The target is the transcription factor Pcc1 from Galdieria.

Target sequence: MESESSTWPCYEEHWVPFASPDLALVALKSIQADPELRPNQVKRILSVQDNSLHVQLYAKDERALRMALQSLQQMIYVVQTAITWFSTDYWKTAA

Starting nanobody, numbered sequentially along the chain: QVQLVESGGGLVQAGGSLRLSCAASERIPSFTPMGWFRQAPGKEREFVAAIFWGSGSTDYADSVKGRFTISRDNNKNTISLQMNSLKPEDTAVYYCAALEFSLSGGRIVPKTHWGQGTQVTVSS

Backbone model:
């Protein structure tokens, strides 16, 4: 595989904590099941490490990186909110 | 906007089984949770079971664990609730629900969408 820095010069990584490895895995599978990436502009690698979703983003330029990160942040928020929906405590505030 | 339609309710004797179905009018994103809630006369609506479309991960209320099974069919855009070993206390209107997300003021806002409900009556 060619060098990641020559093809994908922009890079960020993040760790997103969850209450358990099982919940981090739910987040991983949910995000991977739905989103379609632009493979000529962004490479996205997701994995679970302990209680965290590990996110690695490679992009062709800073604009592509920012857009990919923003989209991923929205998906993570949706998944976190959906996980909360499974608990009875969510329904005390939902109307 | 998604519309949810439940079916499969009815009258059944204790110890019996029923299968509820809920059809969604639109494709549901894979990270959307859907589920079943129920409301008995004079009681608050309570959580029964939920499933994520994408992962297939499920959760159940303690009162139904081992007796109820939630499932989904991505191709038919439906979820089902298999209810076994029914008890009189399972008598309720059962509602299908989906957690819809919308953008408001730059923030993603969750909203629960409800079906009209289907009556389940368990006689002794």
């Amino acid at each position: 595989m060619e060098s990641e820095s020559s093809t994908w010069p922009c890079y960020e990584e993040h760790w997103v904590p969850f209450a358990s490895p099982d919940l981090a895995l739910v987040a991983l599978k949910s995000i991977q099941a739905d989103p379609e990436l632009r493979p000529n502009q962004v490479k996205r690698i997701l994995s679970v490490q302990d209680n965290s979703l590990h996110v690695q983003l490679y992009a062709k330029d800073e604009r592509a990186l920012r857009m990919a990160l923003q989209s991923l942040q929205q998906m993570i928020y949706v998944v976190q909110t959906a996980i909360t929906w499974f608990s009875t405590d969510y329904w005390k505030t939902a109307a | 906007q998604v519309q949810l339609v439940e079916s499969g309710g009815g009258l059944v004797q204790a110890g019996g089984s029923l299968r509820l179905s809920c059809a969604a009018s639109e494709r549901i994103p894979s990270f959307t949770p859907m589920g079943w809630f129920r409301q008995a006369p004079g009681k608050e609506r309570e959580f029964v079971a939920a499933i994520f479309w994408g992962s297939g991960s499920t959760d159940y209320a303690d009162s139904v664990k081992g007796r109820f099974t939630i499932s989904r069919d991505n191709n038919k855009n439906t979820i089902s609730l298999q209810m076994n070993s029914l008890k009189p206390e399972d008598t309720a209107v059962y509602y299908c629900a989906a957690l819809e997300f919308s953008l408001s003021g730059g923030r993603i806002v969750p909203k629960t969408h409800w079906g009209q409900g289907t009556q389940v009556t368990v006689s002794s």

All structures and binding changes described here are computed predictions, not experimental observations.

The first design changes the nanobody's proline 33 to threonine and isoleucine 108 to leucine. The predicted takeaway is that binding improves greatly. The starting nanobody has no reliable placement, whereas now Thr33 in CDR1 rests on the target's Ala82 and Trp85, and Leu108 in CDR3 meets its Gln74 and Tyr77. Replacing a rigid proline may let CDR1 fit, though neither change is tested alone. This design becomes the reference.

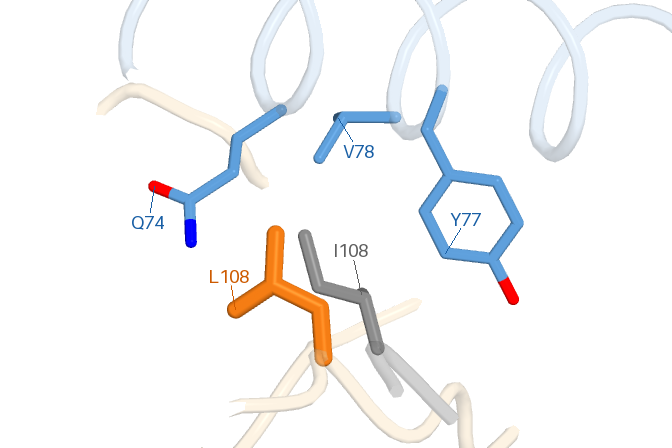
Isoleucine 108 to leucine beside target Gln74, Tyr77 and Val78, with the old side chain gray, the new one orange and target residues blue. In every panel, a dashed line is a polar contact in that particular model; the text goes by what most predictions agree on, which may be fewer bonds.

The next design changes leucine 99 to tyrosine and threonine 112 to serine, both in CDR3. As a variant of the reference, it is predicted to be a far weaker binder. Leu99 lies against the target's Thr81, Ala82 and Trp85, and Thr112 against Trp85, but the variant has no dependable placement. Tyrosine may crowd this helical surface, while serine gives up a methyl group beside the tryptophan.

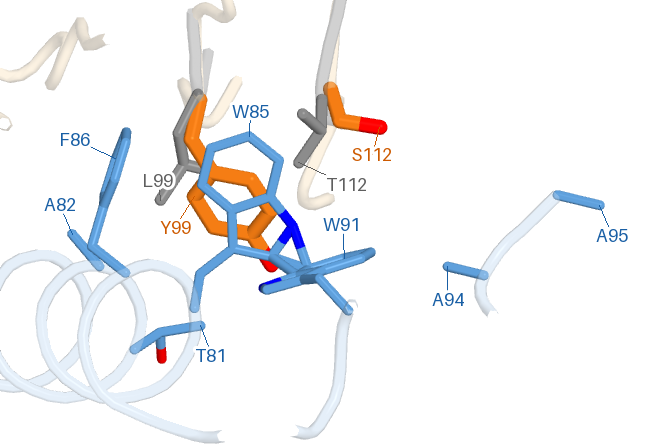
Leucine 99 to tyrosine and threonine 112 to serine, near target Thr81, Ala82, Trp85 and Trp91.

With phenylalanine 52 to histidine and threonine 112 to leucine, the design loses heavily to the reference on predicted affinity. Phe52 in CDR2 covers a hydrophobic patch formed by the target's Val26, Val79, Ala82 and Phe86, which a polar histidine probably suits poorly. The variant cannot be placed with confidence, so how Leu112 would meet the target's Trp85 is unknown.

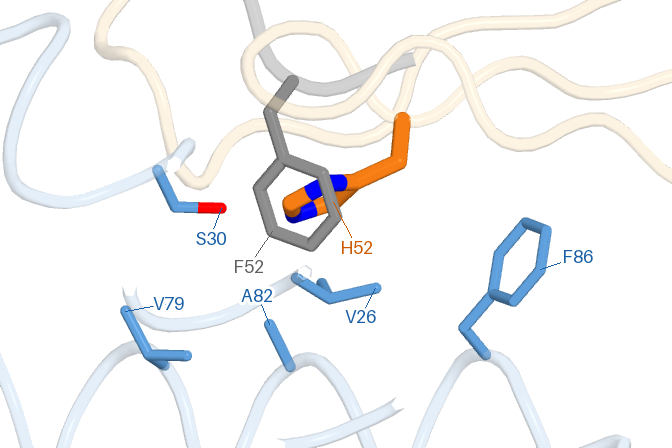
Phenylalanine 52 to histidine, among target Val26, Val79, Ala82 and Phe86.

For methionine 34 to arginine with phenylalanine 52 to leucine, the takeaway is that computed binding deteriorates sharply. No clear binding mode remains. Leucine is hydrophobic but may cover less of the Phe52 patch. Met34 in CDR1 makes no consistent target contact, and this position usually faces a nanobody's core, where a charge could disturb the fold.

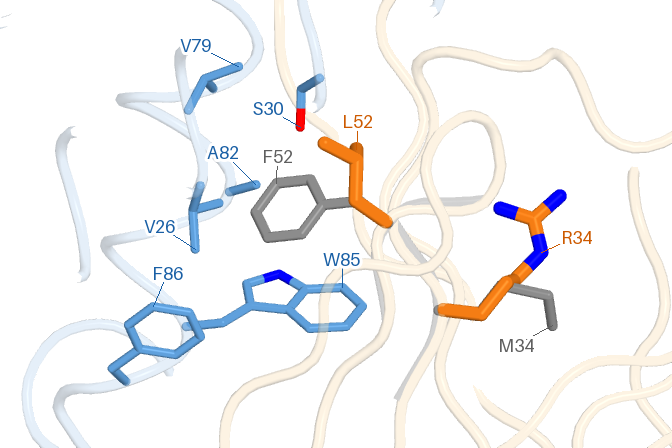
Phenylalanine 52 to leucine and methionine 34 to arginine, overlaid on the reference pose near target Val26, Ala82, Trp85 and Phe86.

Changing threonine 33 to phenylalanine and serine 57 to glutamine gives what is expected to be a much weaker binder than the reference. Thr33 sits against the target's Ala82 and Trp85, and Ser57 in CDR2 against its Val26. Both replacements are larger, and crowding could explain why the model no longer settles on a pose.

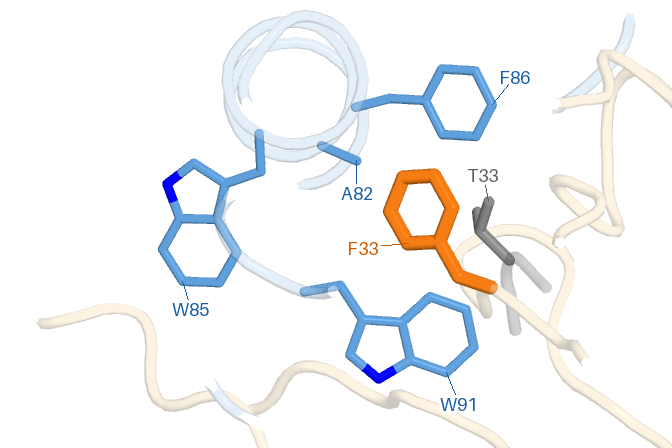
Threonine 33 to phenylalanine, near target Ala82, Trp85, Phe86 and Trp91.

Against the reference, the design with phenylalanine 31 to serine and phenylalanine 101 to glycine loses on predicted affinity. Phe31 in CDR1 contacts the target's Asp34, Met75 and Val78, and Phe101 in CDR3 its Tyr77, Val78 and Thr81. Their replacements only graze target Ser30 and Val78, respectively. The nanobody shifts, and Leu108 gains a backbone hydrogen bond to target Gln74, but the new contacts apparently do not make up for losing two rings around Val78.

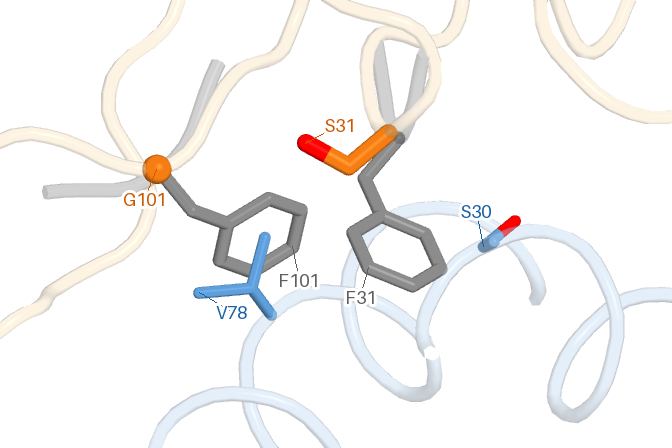
Phenylalanine 101 to glycine and phenylalanine 31 to serine near target Ser30 and Val78, with the old binder overlaid on the new pose.

The takeaway for serine 57 to tyrosine with leucine 99 to serine is that predicted binding falls steeply. The variant finds no convincing position. Serine removes most of the nonpolar surface that Leu99 offers the target's Thr81, Ala82 and Trp85, and Tyr57 may be too bulky beside its Val26.

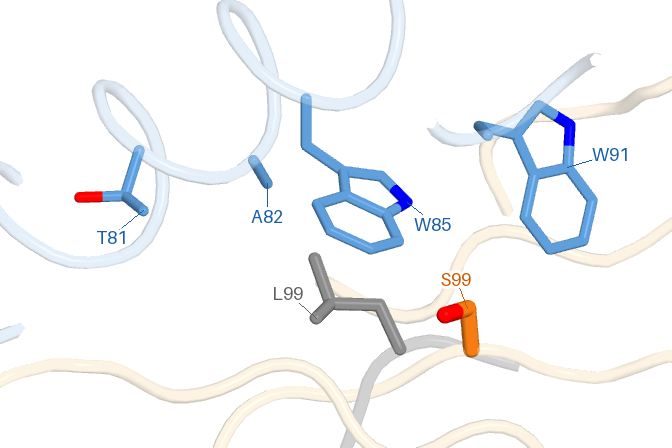
Leucine 99 to serine, near target Thr81, Ala82, Trp85 and Trp91.

As a variant of the reference, phenylalanine 31 to aspartate with phenylalanine 101 to tyrosine is modelled as a far weaker binder. Its placement is unresolved. Asp31 would trade a ring for a negative charge near the target's Asp34 and its hydrophobic Met75 and Val78. Tyr101 adds a hydroxyl that may not fit among the target's Tyr77, Val78 and Thr81.

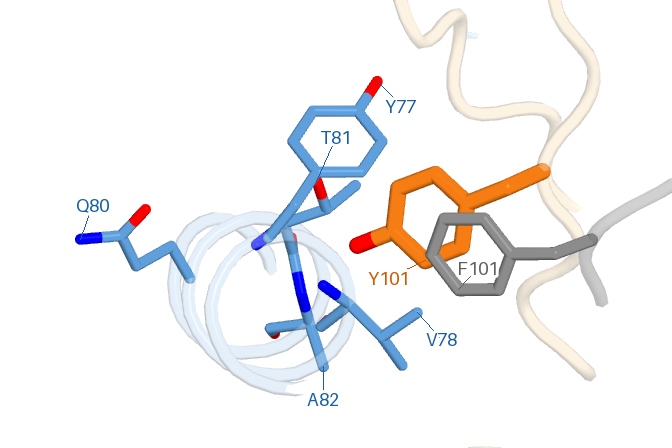
Phenylalanine 101 to tyrosine, overlaid on the reference pose near target Tyr77, Val78 and Thr81.

The design with aspartate 59 to asparagine and leucine 99 to tyrosine loses by a wide margin on computed affinity. Asp59 in CDR2 contacts the target's Phe86, and asparagine removes its charge with little change in shape. Again there is no reliable pose. Tyr99 has now accompanied that result with two different partners, which makes it the likelier cause.

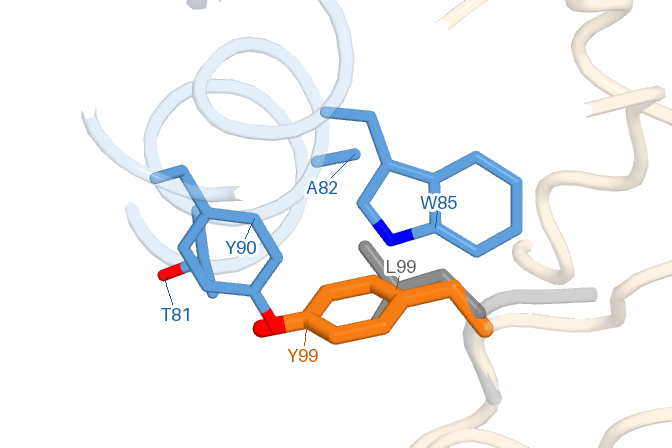
Leucine 99 to tyrosine, near target Thr81, Ala82, Trp85 and Tyr90.

For glycine 35 to asparagine with phenylalanine 101 to tyrosine, predicted binding deteriorates badly. Gly35 in CDR1 just brushes the target's Trp85, and there may be little room for a side chain. The variant cannot be positioned reliably, as with the earlier Tyr101 design, so either change could be responsible.

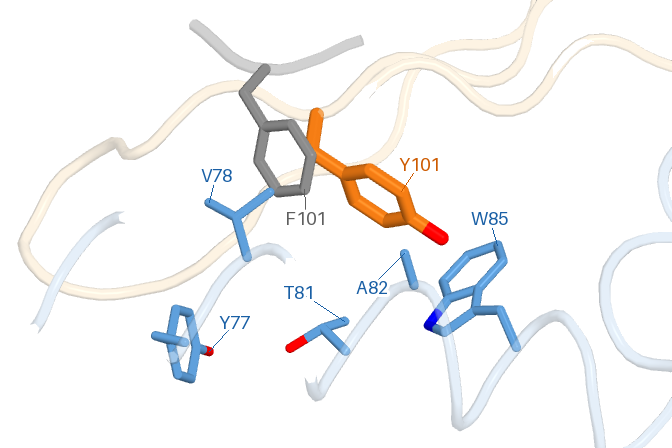
Phenylalanine 101 to tyrosine, near target Tyr77, Val78, Thr81 and Trp85.

Changing glycine 35 to aspartate and glycine 106 to alanine yields a much weaker predicted binder than the reference. The glycines lightly touch the target's Trp85 and Gln74, respectively, and no trustworthy pose survives their replacement. Asp35 may press a charge against the tryptophan, while Ala106 could restrict the shape of CDR3.

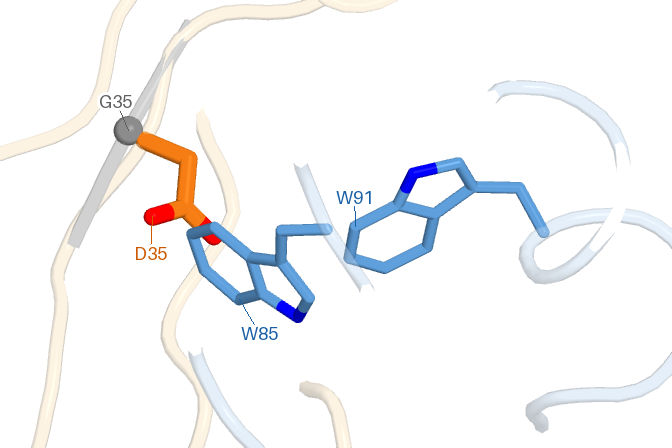
Glycine 35 to aspartate, overlaid on the reference pose near target Trp85 and Trp91.

Against the reference, the design with phenylalanine 31 to tyrosine and aspartate 59 to asparagine wins on predicted affinity. The contacts do not explain the gain. Tyr31 only skims target Val78, where Phe31 also met Asp34 and Met75. Asn59 lightly touches target Leu23 and Phe86, where Asp59 lay more firmly against Phe86, and the nanobody's Phe52 loses target Val79. A neutral amide may suit those nonpolar neighbours better than a charge. Both changes enter the reference.

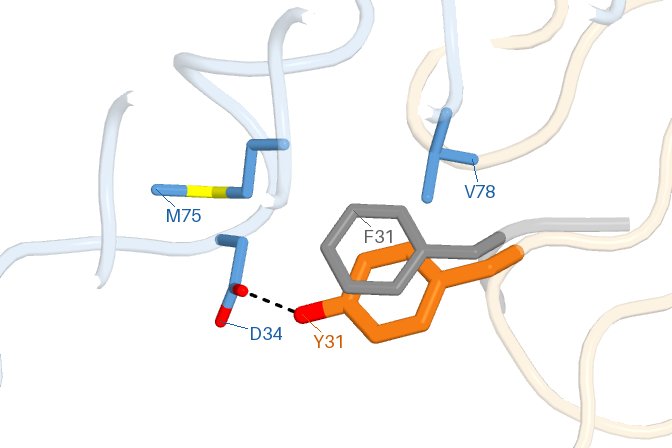
Phenylalanine 31 to tyrosine, near target Asp34, Met75 and Val78.

The takeaway for phenylalanine 52 to isoleucine with threonine 112 to tryptophan is a large drop in predicted binding. In this reference Phe52 contacts the target's Val26, Ala82 and Ile83, whereas Ile52 meets Ala82 and Phe86. Trp112 turns a slight contact with target Trp85 into packing against Trp85, Trp91 and Ala94. The pose moves, and the nanobody's Arg27 gains a salt bridge to target Asp34. These gains seemingly cannot offset the displacement or the missing ring at 52.

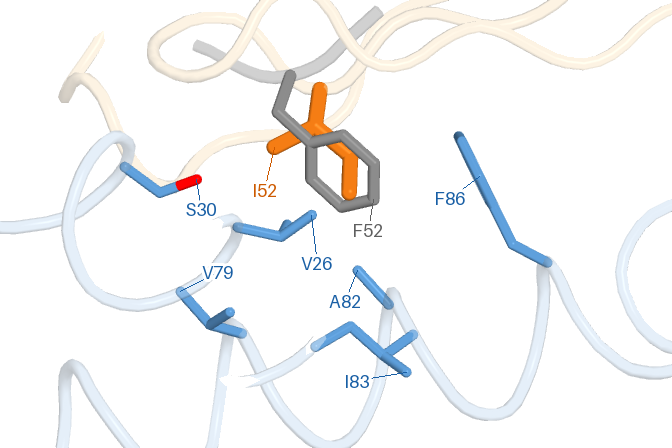
Phenylalanine 52 to isoleucine, near target Val26, Ala82, Ile83 and Phe86.

As a variant of the reference, phenylalanine 101 to lysine with threonine 112 to lysine is predicted to be about as effective a binder. The nanobody repositions, with Lys101 keeping target Val78 and exchanging Tyr77 and Thr81 for Trp85. Lys112 leaves Trp85 to hydrogen-bond with the target backbone at Trp91 and Ala94 and lie against Trp91 and Ala95. Gains near the target's C-terminus may balance the losses on the helix. The reference stays.

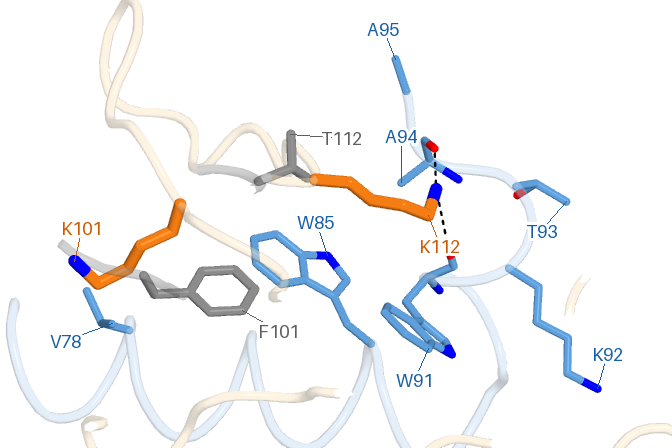
Threonine 112 to lysine and phenylalanine 101 to lysine near target Val78, Trp85, Trp91 and Ala94, with the old binder overlaid on the new pose.

With threonine 33 to isoleucine and serine 57 to leucine, the design loses to the reference on modelled affinity. Thr33 now lies against the target's Ala82 and Phe86, while Ile33 leaves Ala82 and meets Trp85, Phe86 and Trp91. Position 57 trades a glancing contact with target Lys29 for one with Phe86. The larger side chains may push the nanobody into this shifted, less favorable position.

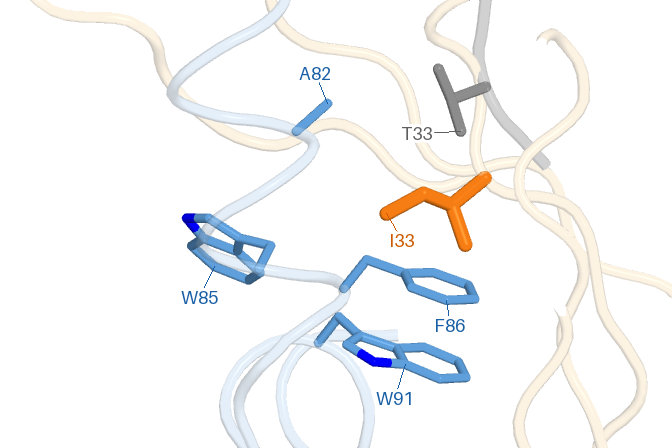
Threonine 33 to isoleucine, near target Ala82, Trp85, Phe86 and Trp91.

For threonine 33 to leucine with threonine 58 to valine, computed binding deteriorates greatly. Leu33 keeps target Ala82 but swaps Phe86 for Trp85, and the pose shifts. Position 58 in CDR2 has no regular target contact with either residue. Every larger replacement for Thr33 has accompanied a loss, suggesting limited room, though each came with another change.

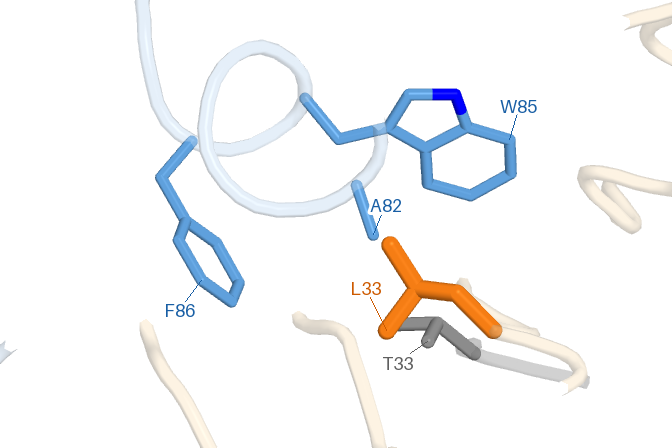
Threonine 33 to leucine, near target Ala82, Trp85 and Phe86.

Changing serine 30 to methionine and leucine 108 to isoleucine gives a stronger predicted binder than the reference. The nanobody's Ser30 in CDR1 has no lasting contact, whereas the longer Met30 reaches the target's Ala33 and Asp34. Ile108, the starting residue, sits firmly against target Gln74, Tyr77 and Val78, which Leu108 only brushes in this reference. Framework Trp114 also gains target Trp85. Fuller packing at both sites plausibly helps, and this design becomes the reference.

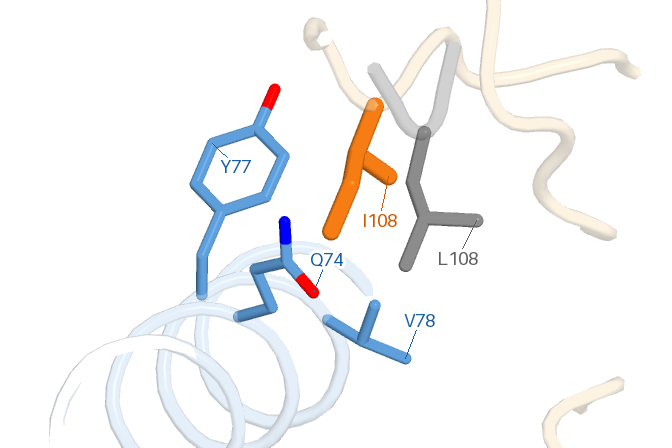
Leucine 108 to isoleucine, beside target Gln74, Tyr77 and Val78.

Against that reference, tyrosine 31 to glycine with glycine 54 to aspartate loses heavily on expected affinity. Here Tyr31 hydrogen-bonds to the target's Asp34 and lies against Asp34, Met75 and Val78, while glycine keeps only a trace of the Val78 contact. Position 54 in CDR2 grazes target Ala33 either way. As the pose shifts, Met30 loses both its partners and Ile108 loses Val78, suggesting that the ring helps hold its neighbours in place.

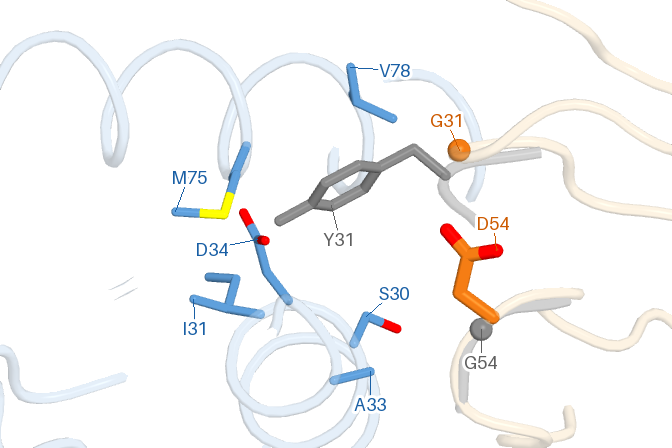
Tyrosine 31 to glycine and glycine 54 to aspartate, near target Ala33, Asp34, Met75 and Val78.

The takeaway for glycine 54 to asparagine with isoleucine 108 to serine is that predicted binding deteriorates. Asn54 sits closer against target Ala33 and hydrogen-bonds to the backbone of target Ser30. Ser108 hydrogen-bonds to target Gln74 through both side chain and backbone and keeps Tyr77, but loses Val78. The added polar contacts may be worth less than the lost hydrophobic cover.

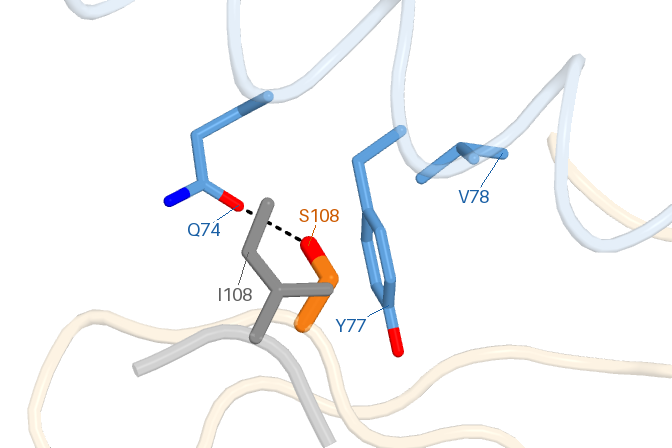
Isoleucine 108 to serine, beside target Gln74, Tyr77 and Val78.

The best design overall carries serine 30 to methionine, phenylalanine 31 to tyrosine, proline 33 to threonine and aspartate 59 to asparagine, with position 108 back at isoleucine. It is predicted to bind far better than the start, with moderate confidence in the modelled interface.

Final sequence: QVQLVESGGGLVQAGGSLRLSCAASERIPMYTTMGWFRQAPGKEREFVAAIFWGSGSTNYADSVKGRFTISRDNNKNTISLQMNSLKPEDTAVYYCAALEFSLSGGRIVPKTHWGQGTQVTVSS

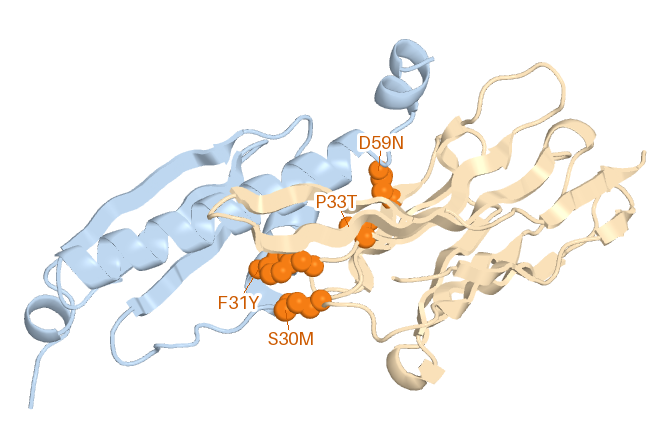
The final complex, with the target pale blue, the nanobody pale orange and side chains that differ from the start as orange spheres.

The predictions favor close, mostly hydrophobic cover of the target from Gln74 to Trp91, although paired changes make each individual preference an inference. Around target Val78, they favor an aromatic residue at nanobody position 31, where tyrosine can also hydrogen-bond to target Asp34, with Phe101 and a branched hydrophobic residue at 108. Met30 extends this cover to target Ala33. The target's Val26, Ala82 and Ile83 suit the ring of Phe52. Around its Ala82, Trp85 and Phe86, the favored residues are a compact Thr33 and an aliphatic Leu99, while framework Phe37, Phe47 and Trp114 complete the aromatic contacts with target Trp85, Phe86 and Trp91.

The predictions weigh against enlarging nanobody positions 33, 35 and 57, removing the ring at 31, replacing Phe52 or Leu99, and putting tyrosine at 101. Lysines at 101 and 112 are tolerated together, without a predicted gain. Extra hydrogen bonds or a salt bridge bring no net benefit in the designs that also give up hydrophobic contacts on this face.